# Side-chain replacements in a minibinder against YhbQ

The target was the UPF0213 protein YhbQ.

Target sequence: MTPWFLYLIRTADNKLYTGITTDVERRYQQHQSGKGAKALRGKGELTLVFSAPVGDRSLALRAEYRVKQLTKRQKERLVAEGAGFAELLSSLQTPEIKSD

Starting minibinder: EDYYYYFFLNEKKNELRVNAYVLDEKGKLMFFVFIYNKKTKKLRVKKAKGSKKLSKKVEKFVRENMEEFIEEYKKGRKQFYIKPKQ

All structures and effects described here were predicted by a model, not measured, and real binding may differ.

## The target's L48–P53 strand and its surroundings

Round 1 tested F8→Y, which, taken on its own, appeared to disfavor predicted binding strongly. F8, on the binder's first strand, had rested against target L48, V49, F50 and S51, but the variant could not be placed reliably. Tyrosine adds only a hydroxyl, so this largely nonpolar site may have had no room or partner for one.

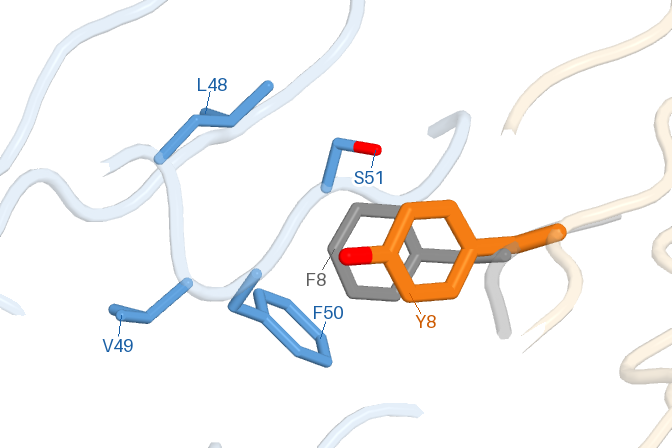
Binder F8→Y beside target L48–S51, with the old side chain gray, the new one orange and target residues blue. In every panel, a dashed line is a polar contact in that particular model; the text goes by what most predictions agree on, which may be fewer bonds.

In round 2, the predicted binding call for Q79→K was a loss. Q79, in a binder loop, had touched V24 on a target helix, whereas lysine left the binding mode uncertain. A longer, charged side chain may have suited that spot poorly.

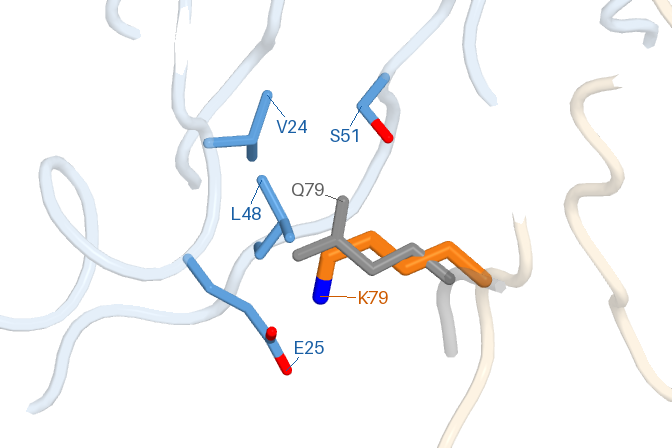
Binder Q79→K with target V24, E25, L48 and S51.

Given Y21→H in round 3, the binder was expected to bind worse. Y21, on its second strand, had covered target A52 and P53, and no dependable arrangement emerged with histidine. The smaller, more polar ring probably offered these nonpolar residues less surface.

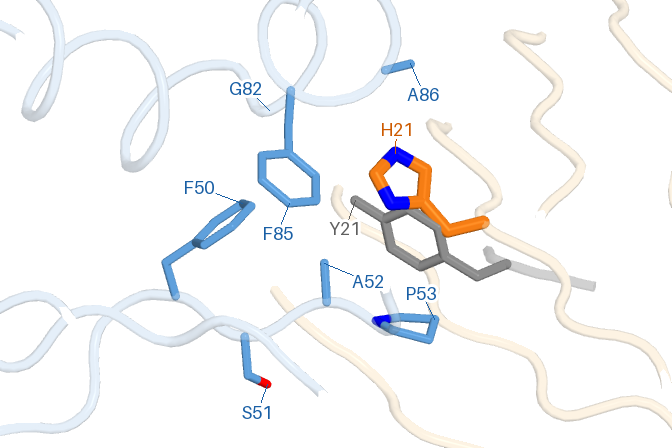
Binder Y21→H with target F50–P53, G82, F85 and A86.

Round 4 brought K49→L, which basically pushed predicted binding downward. K49, on the binder's fourth strand, had no consistent target contact, and the variant's position was uncertain, so the contacts did not explain the result.

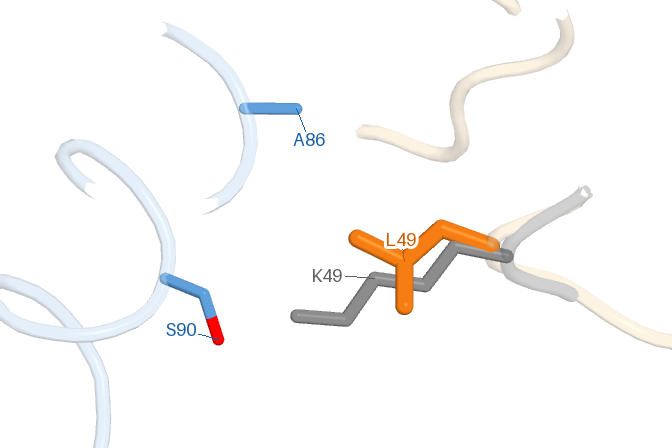
Binder K49→L, overlaid on the parent's pose, near target A86 and S90.

In round 5, F8→L rendered the binder less potent in the model than the parent sequence, which was still the starting design. The fit against target L48–S51 gave way to an unresolved binding mode. Leucine is hydrophobic but lacks a broad, flat ring, suggesting that shape mattered here too.

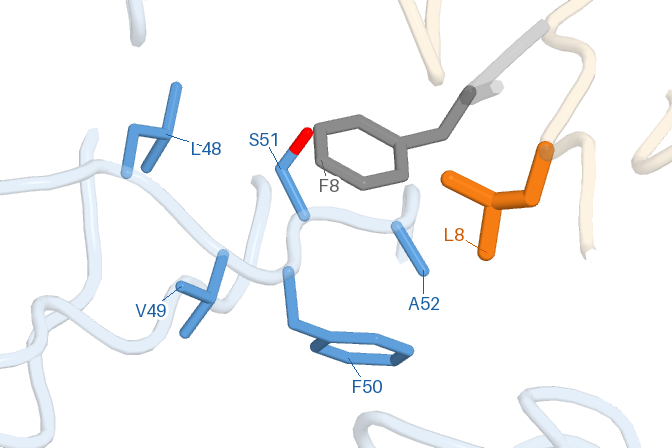
Binder F8→L with target L48–A52.

## The binder's third strand, F8 and the C-terminal loop

Taken on its own, V33→L in round 6 appeared to favor predicted binding, and it entered the parent sequence. Neither valine nor leucine at this third-strand position touched the target consistently. The larger side chain might have steadied the binder's own fold, but the contacts offered no explanation.

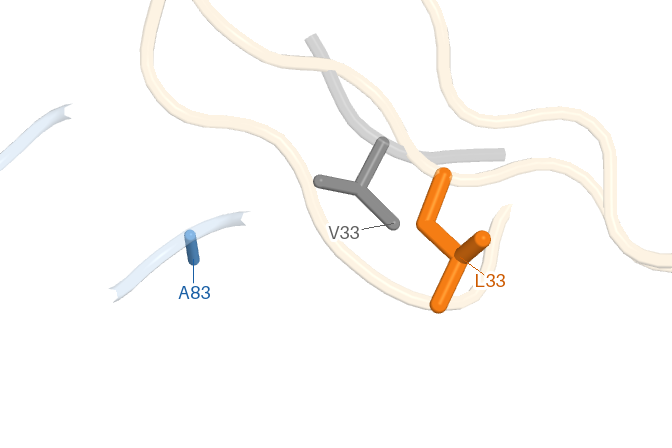
Binder V33→L near target A83.

The computed call for F31→I in round 7 was a large loss. In the updated parent, third-strand F31 lay against G82 and A83 in a target loop; with isoleucine, the model found no trustworthy placement. A flat ring can lie close to such small residues, which a branched side chain may have been unable to do.

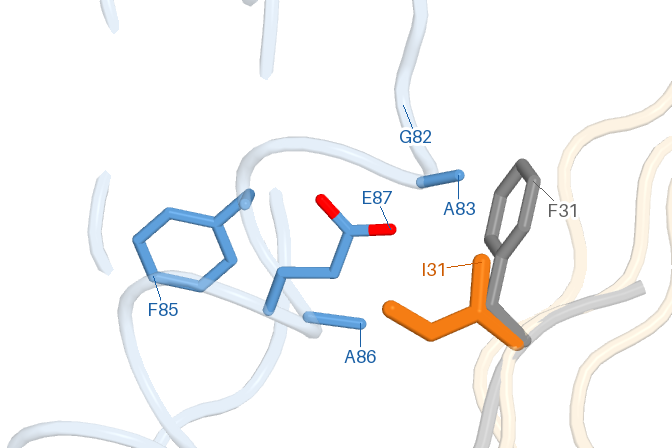
Binder F31→I, overlaid on the parent's pose, with target G82, A83 and F85–E87.

With F8→M in round 8, the binder was predicted to bind much worse. Methionine kept target V49 and F50 but gave up L48 and S51. Binder K78 lost its hydrogen bond to the target L48 backbone, binder Q79 traded target V24 for a hydrogen bond to S51, and binder F31 reached target A86. The flexible chain apparently could not span the strand as the ring had.

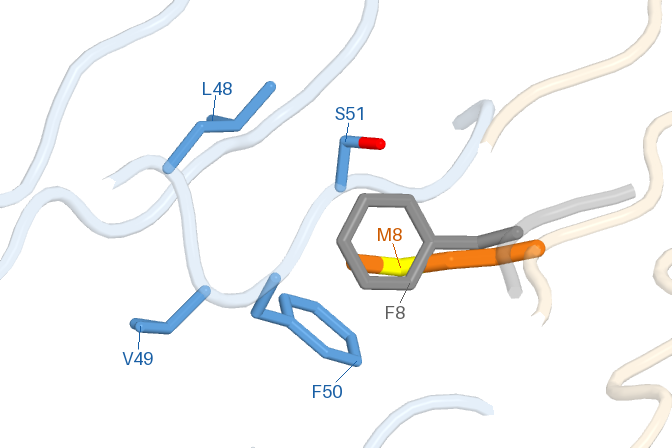
Binder F8→M with target L48–S51.

In round 9, Q79→N pushed predicted binding upward and was carried forward. Asparagine kept the contact with target V24 and added a hydrogen bond to E25, suggesting that the shorter amide was better positioned. Elsewhere, binder Y21 gained a hydrogen bond to the target G82 backbone, while binder Y6 gained target P3 but left A52 and S51, including its hydrogen bond to the serine.

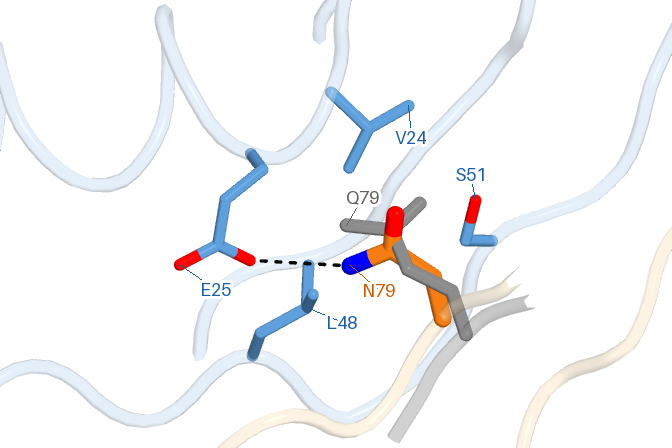
Binder Q79→N with target V24, E25, L48 and S51.

Round 10 tried K78→E, which left the binder far less potent in the model than the parent sequence. The loop residue K78 had hydrogen-bonded to the target L48 backbone, while glutamate only grazed L48. Lysine can donate a hydrogen bond to a backbone carbonyl and a carboxylate cannot, which plausibly contributed. Binder Y21 also lost its bond to target G82.

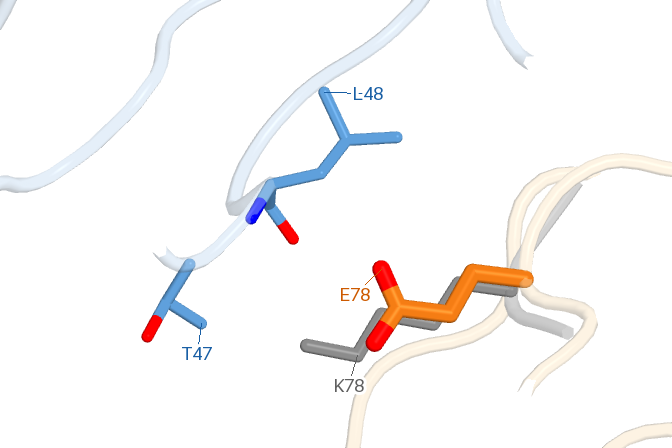
Binder K78→E with target T47 and L48.

## The surface around target P53

Taken on its own, Y21→M in round 11 appeared to disfavor predicted binding heavily. Methionine still touched target A52 and P53 but lost tyrosine's hydrogen bond to the G82 backbone. Together with the histidine result, this suggested that the site preferred a large ring that also carried a hydrogen-bonding group.

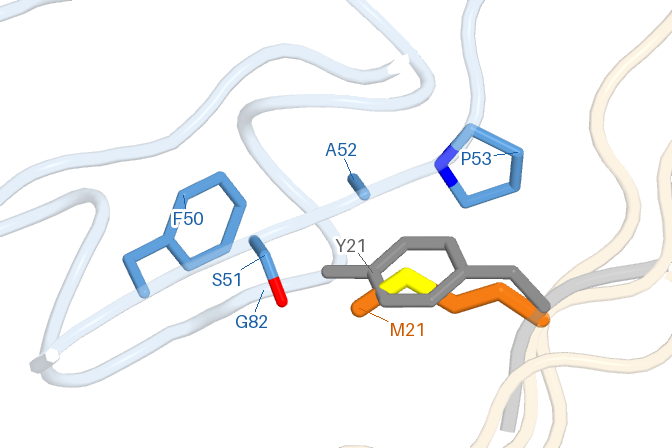
Binder Y21→M with target F50–P53 and G82.

For Y6→D in round 12, the predicted call was a large loss. Y6, on the binder's first strand, had nestled against target P3, F5 and P53, and the variant had no reliable binding mode. Prolines and phenylalanine pair well with aromatic rings, whereas a short, charged aspartate probably covered little and was costly to bury.

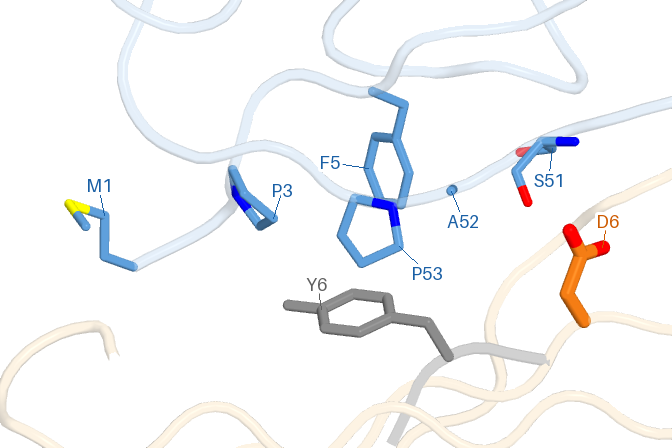
Binder Y6→D, overlaid on the parent's pose, with target M1, P3, F5 and S51–P53.

Given L29→M in round 13, the binder was expected to bind worse. L29, on its third strand, had sat between target P53 and the helix residues F85, A86 and L89. Methionine kept all but F85. Binder L23 picked up target P53, but the backbone of binder G27 lost its hydrogen bond to target Q93. Leucine's compact branch may have filled this hydrophobic niche better.

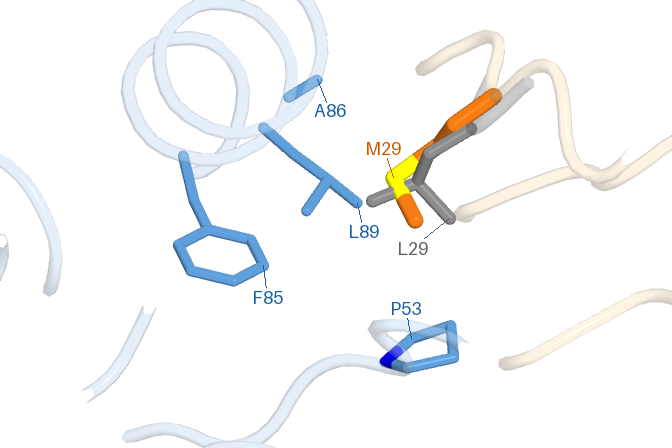
Binder L29→M with target P53, F85, A86 and L89.

In round 14, Y21→W basically pushed predicted binding upward, and it joined the parent sequence. Tryptophan retained target A52 and P53 and spread onto F50, G82 and F85. It hydrogen-bonded to the backbone of S51 instead of G82, while binder L29 let go of target A86. The broad indole seemed to bridge the target's strand and helix while still supplying a hydrogen-bond donor.

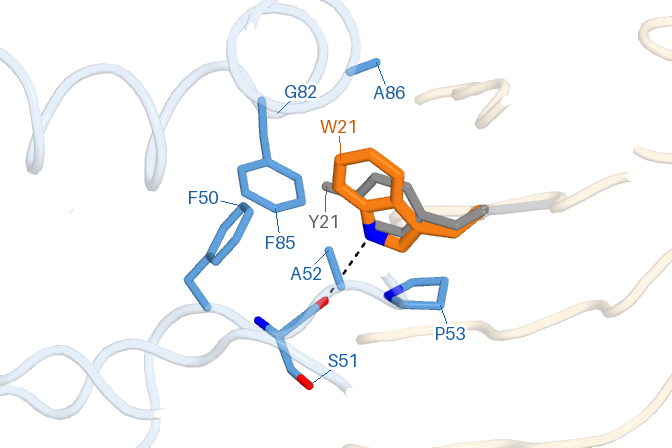
Binder Y21→W with target F50–P53, G82, F85 and A86.

## Target L48 and the G82–L89 region

In round 15, K78→I rendered the binder far less potent in the model than the parent sequence. Isoleucine leaned against target L48 but lost the hydrogen bond to its backbone, and neighboring binder N79 lost its bond to target E25. Nonpolar contact was seemingly a poor substitute for these polar links.

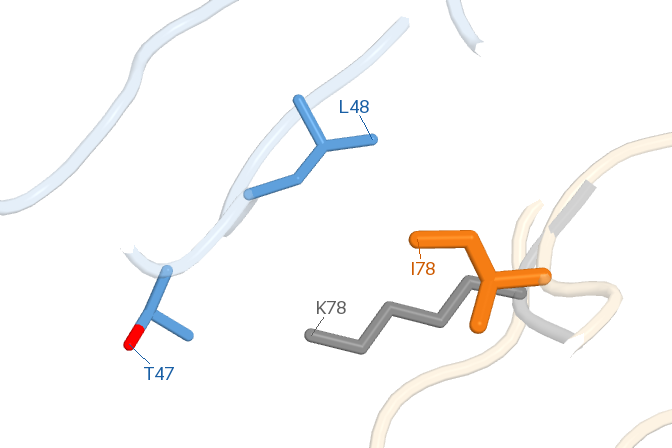
Binder K78→I with target T47 and L48.

Round 16 revisited F8→L in the current parent, where, taken on its own, it appeared to disfavor predicted binding strongly. Of target L48–S51, leucine held only F50. Binder Y6 gained target A52, but binder R17, W21 and K78 lost their hydrogen bonds to the backbones of target A80, S51 and L48, respectively. The phenyl ring thus seemed to help position the surrounding interface.

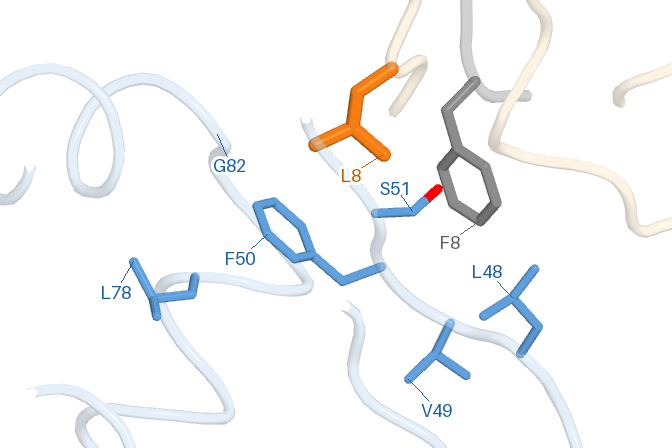
Binder F8→L with target L48–S51, L78 and G82.

The computed call for F31→H in round 17 was a gain, and the replacement was kept. Histidine stayed against target G82 but released A83, as did binder K47. Meanwhile, binder N10 gained a hydrogen bond to the target V79 backbone, and binder L33 reached target E81. A smaller ring that was still flat, unlike isoleucine, may have let these neighbors settle closer.

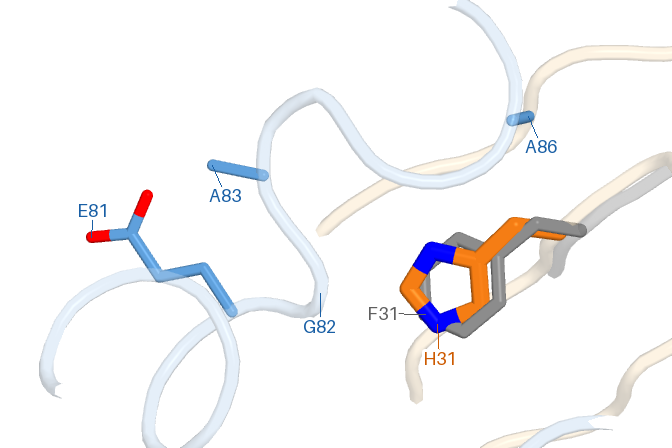
Binder F31→H with target E81, G82, A83 and A86.

With K78→H in round 18, the binder was predicted to bind worse. Histidine touched target Y28 and L48, and its own backbone hydrogen-bonded to E25, but the bond to the L48 backbone disappeared. Binder N79 gained hydrogen bonds to target E25 and S51. Binder Y6 gained target P3 but lost a bond to S51 that it had recovered, and binder Y4 left target P3 and F5. The new contacts apparently did not make up for those lost.

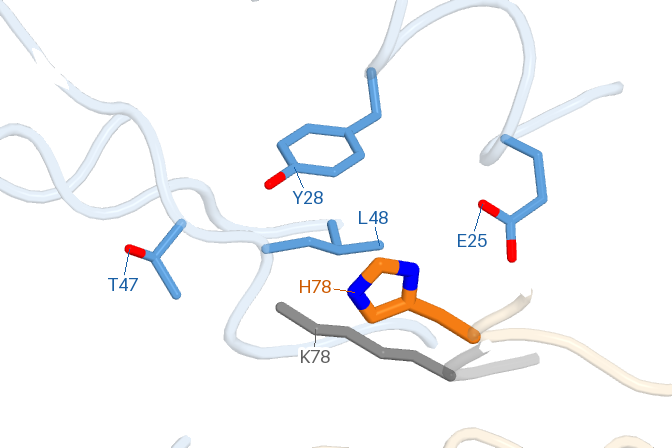
Binder K78→H with target E25, Y28, T47 and L48.

In round 19, L29→F pushed predicted binding sharply downward. Phenylalanine kept target P53 and L89 but, like methionine, lost F85, touching V54 instead. Binder Y4 came away from target P3 and F5, and binder W21 lost its hydrogen bond to the target S51 backbone. The ring was probably too bulky for the niche and shifted its neighbors.

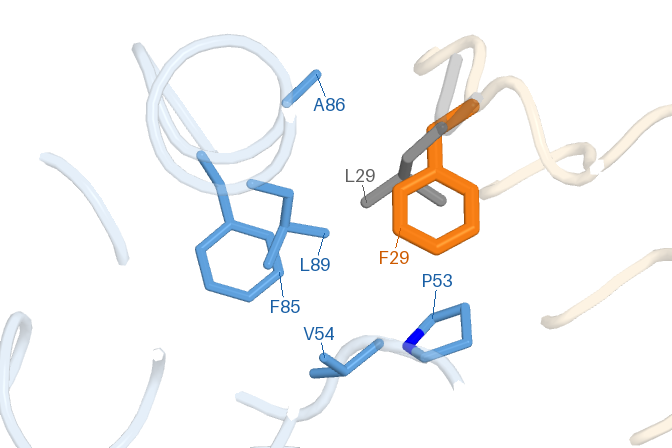
Binder L29→F with target P53, V54, F85, A86 and L89.

## The interface as a whole

The best design combined V33→L, Q79→N, Y21→W and F31→H. It was predicted to bind far better than the starting design, and its interface was modelled with confidence.

Final sequence: EDYYYYFFLNEKKNELRVNAWVLDEKGKLMHFLFIYNKKTKKLRVKKAKGSKKLSKKVEKFVRENMEEFIEEYKKGRKNFYIKPKQ

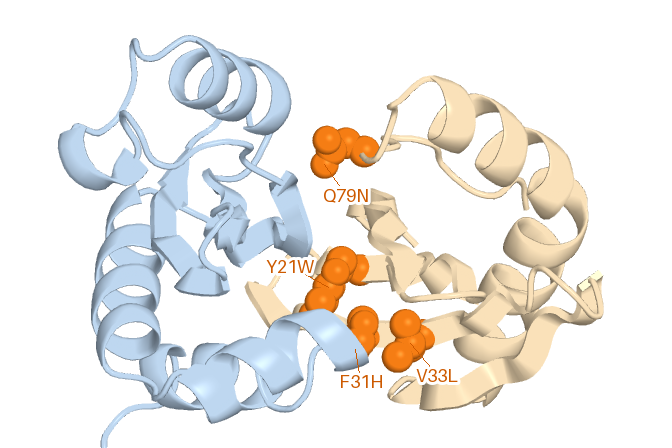
The whole final complex, with the target pale blue, the binder pale orange and the side chains that differ from the start as orange spheres.

The predictions favored an aromatic core laid along the target's L48–P53 strand. Binder position 8 did best with phenylalanine spanning target L48–S51, and position 6 with tyrosine against target F5, S51 and P53. Position 21 favored tryptophan, which reached from that strand to target G82 and F85 and hydrogen-bonded to the S51 backbone. Beside this core, binder position 29 favored leucine among target P53, F85 and L89, and position 31 a small, flat histidine against target G82. Leucine was preferred to valine at binder position 33, near target E81, for reasons that remained unclear.

At the edges, the predictions favored polar side chains: lysine at binder position 78 for the target L48 backbone, and asparagine at 79 for target E25. Binder K49 formed a salt bridge with target E87 in the final model, a possible reason to retain it.

The predictions argued against adding a hydroxyl or removing the ring at binder position 8, placing an acid at 6, shrinking 21, using isoleucine at 31, and putting a longer or bulkier side chain at 29. They also disfavored lysine at binder position 79 and every tested substitute for the binder's K49 and K78.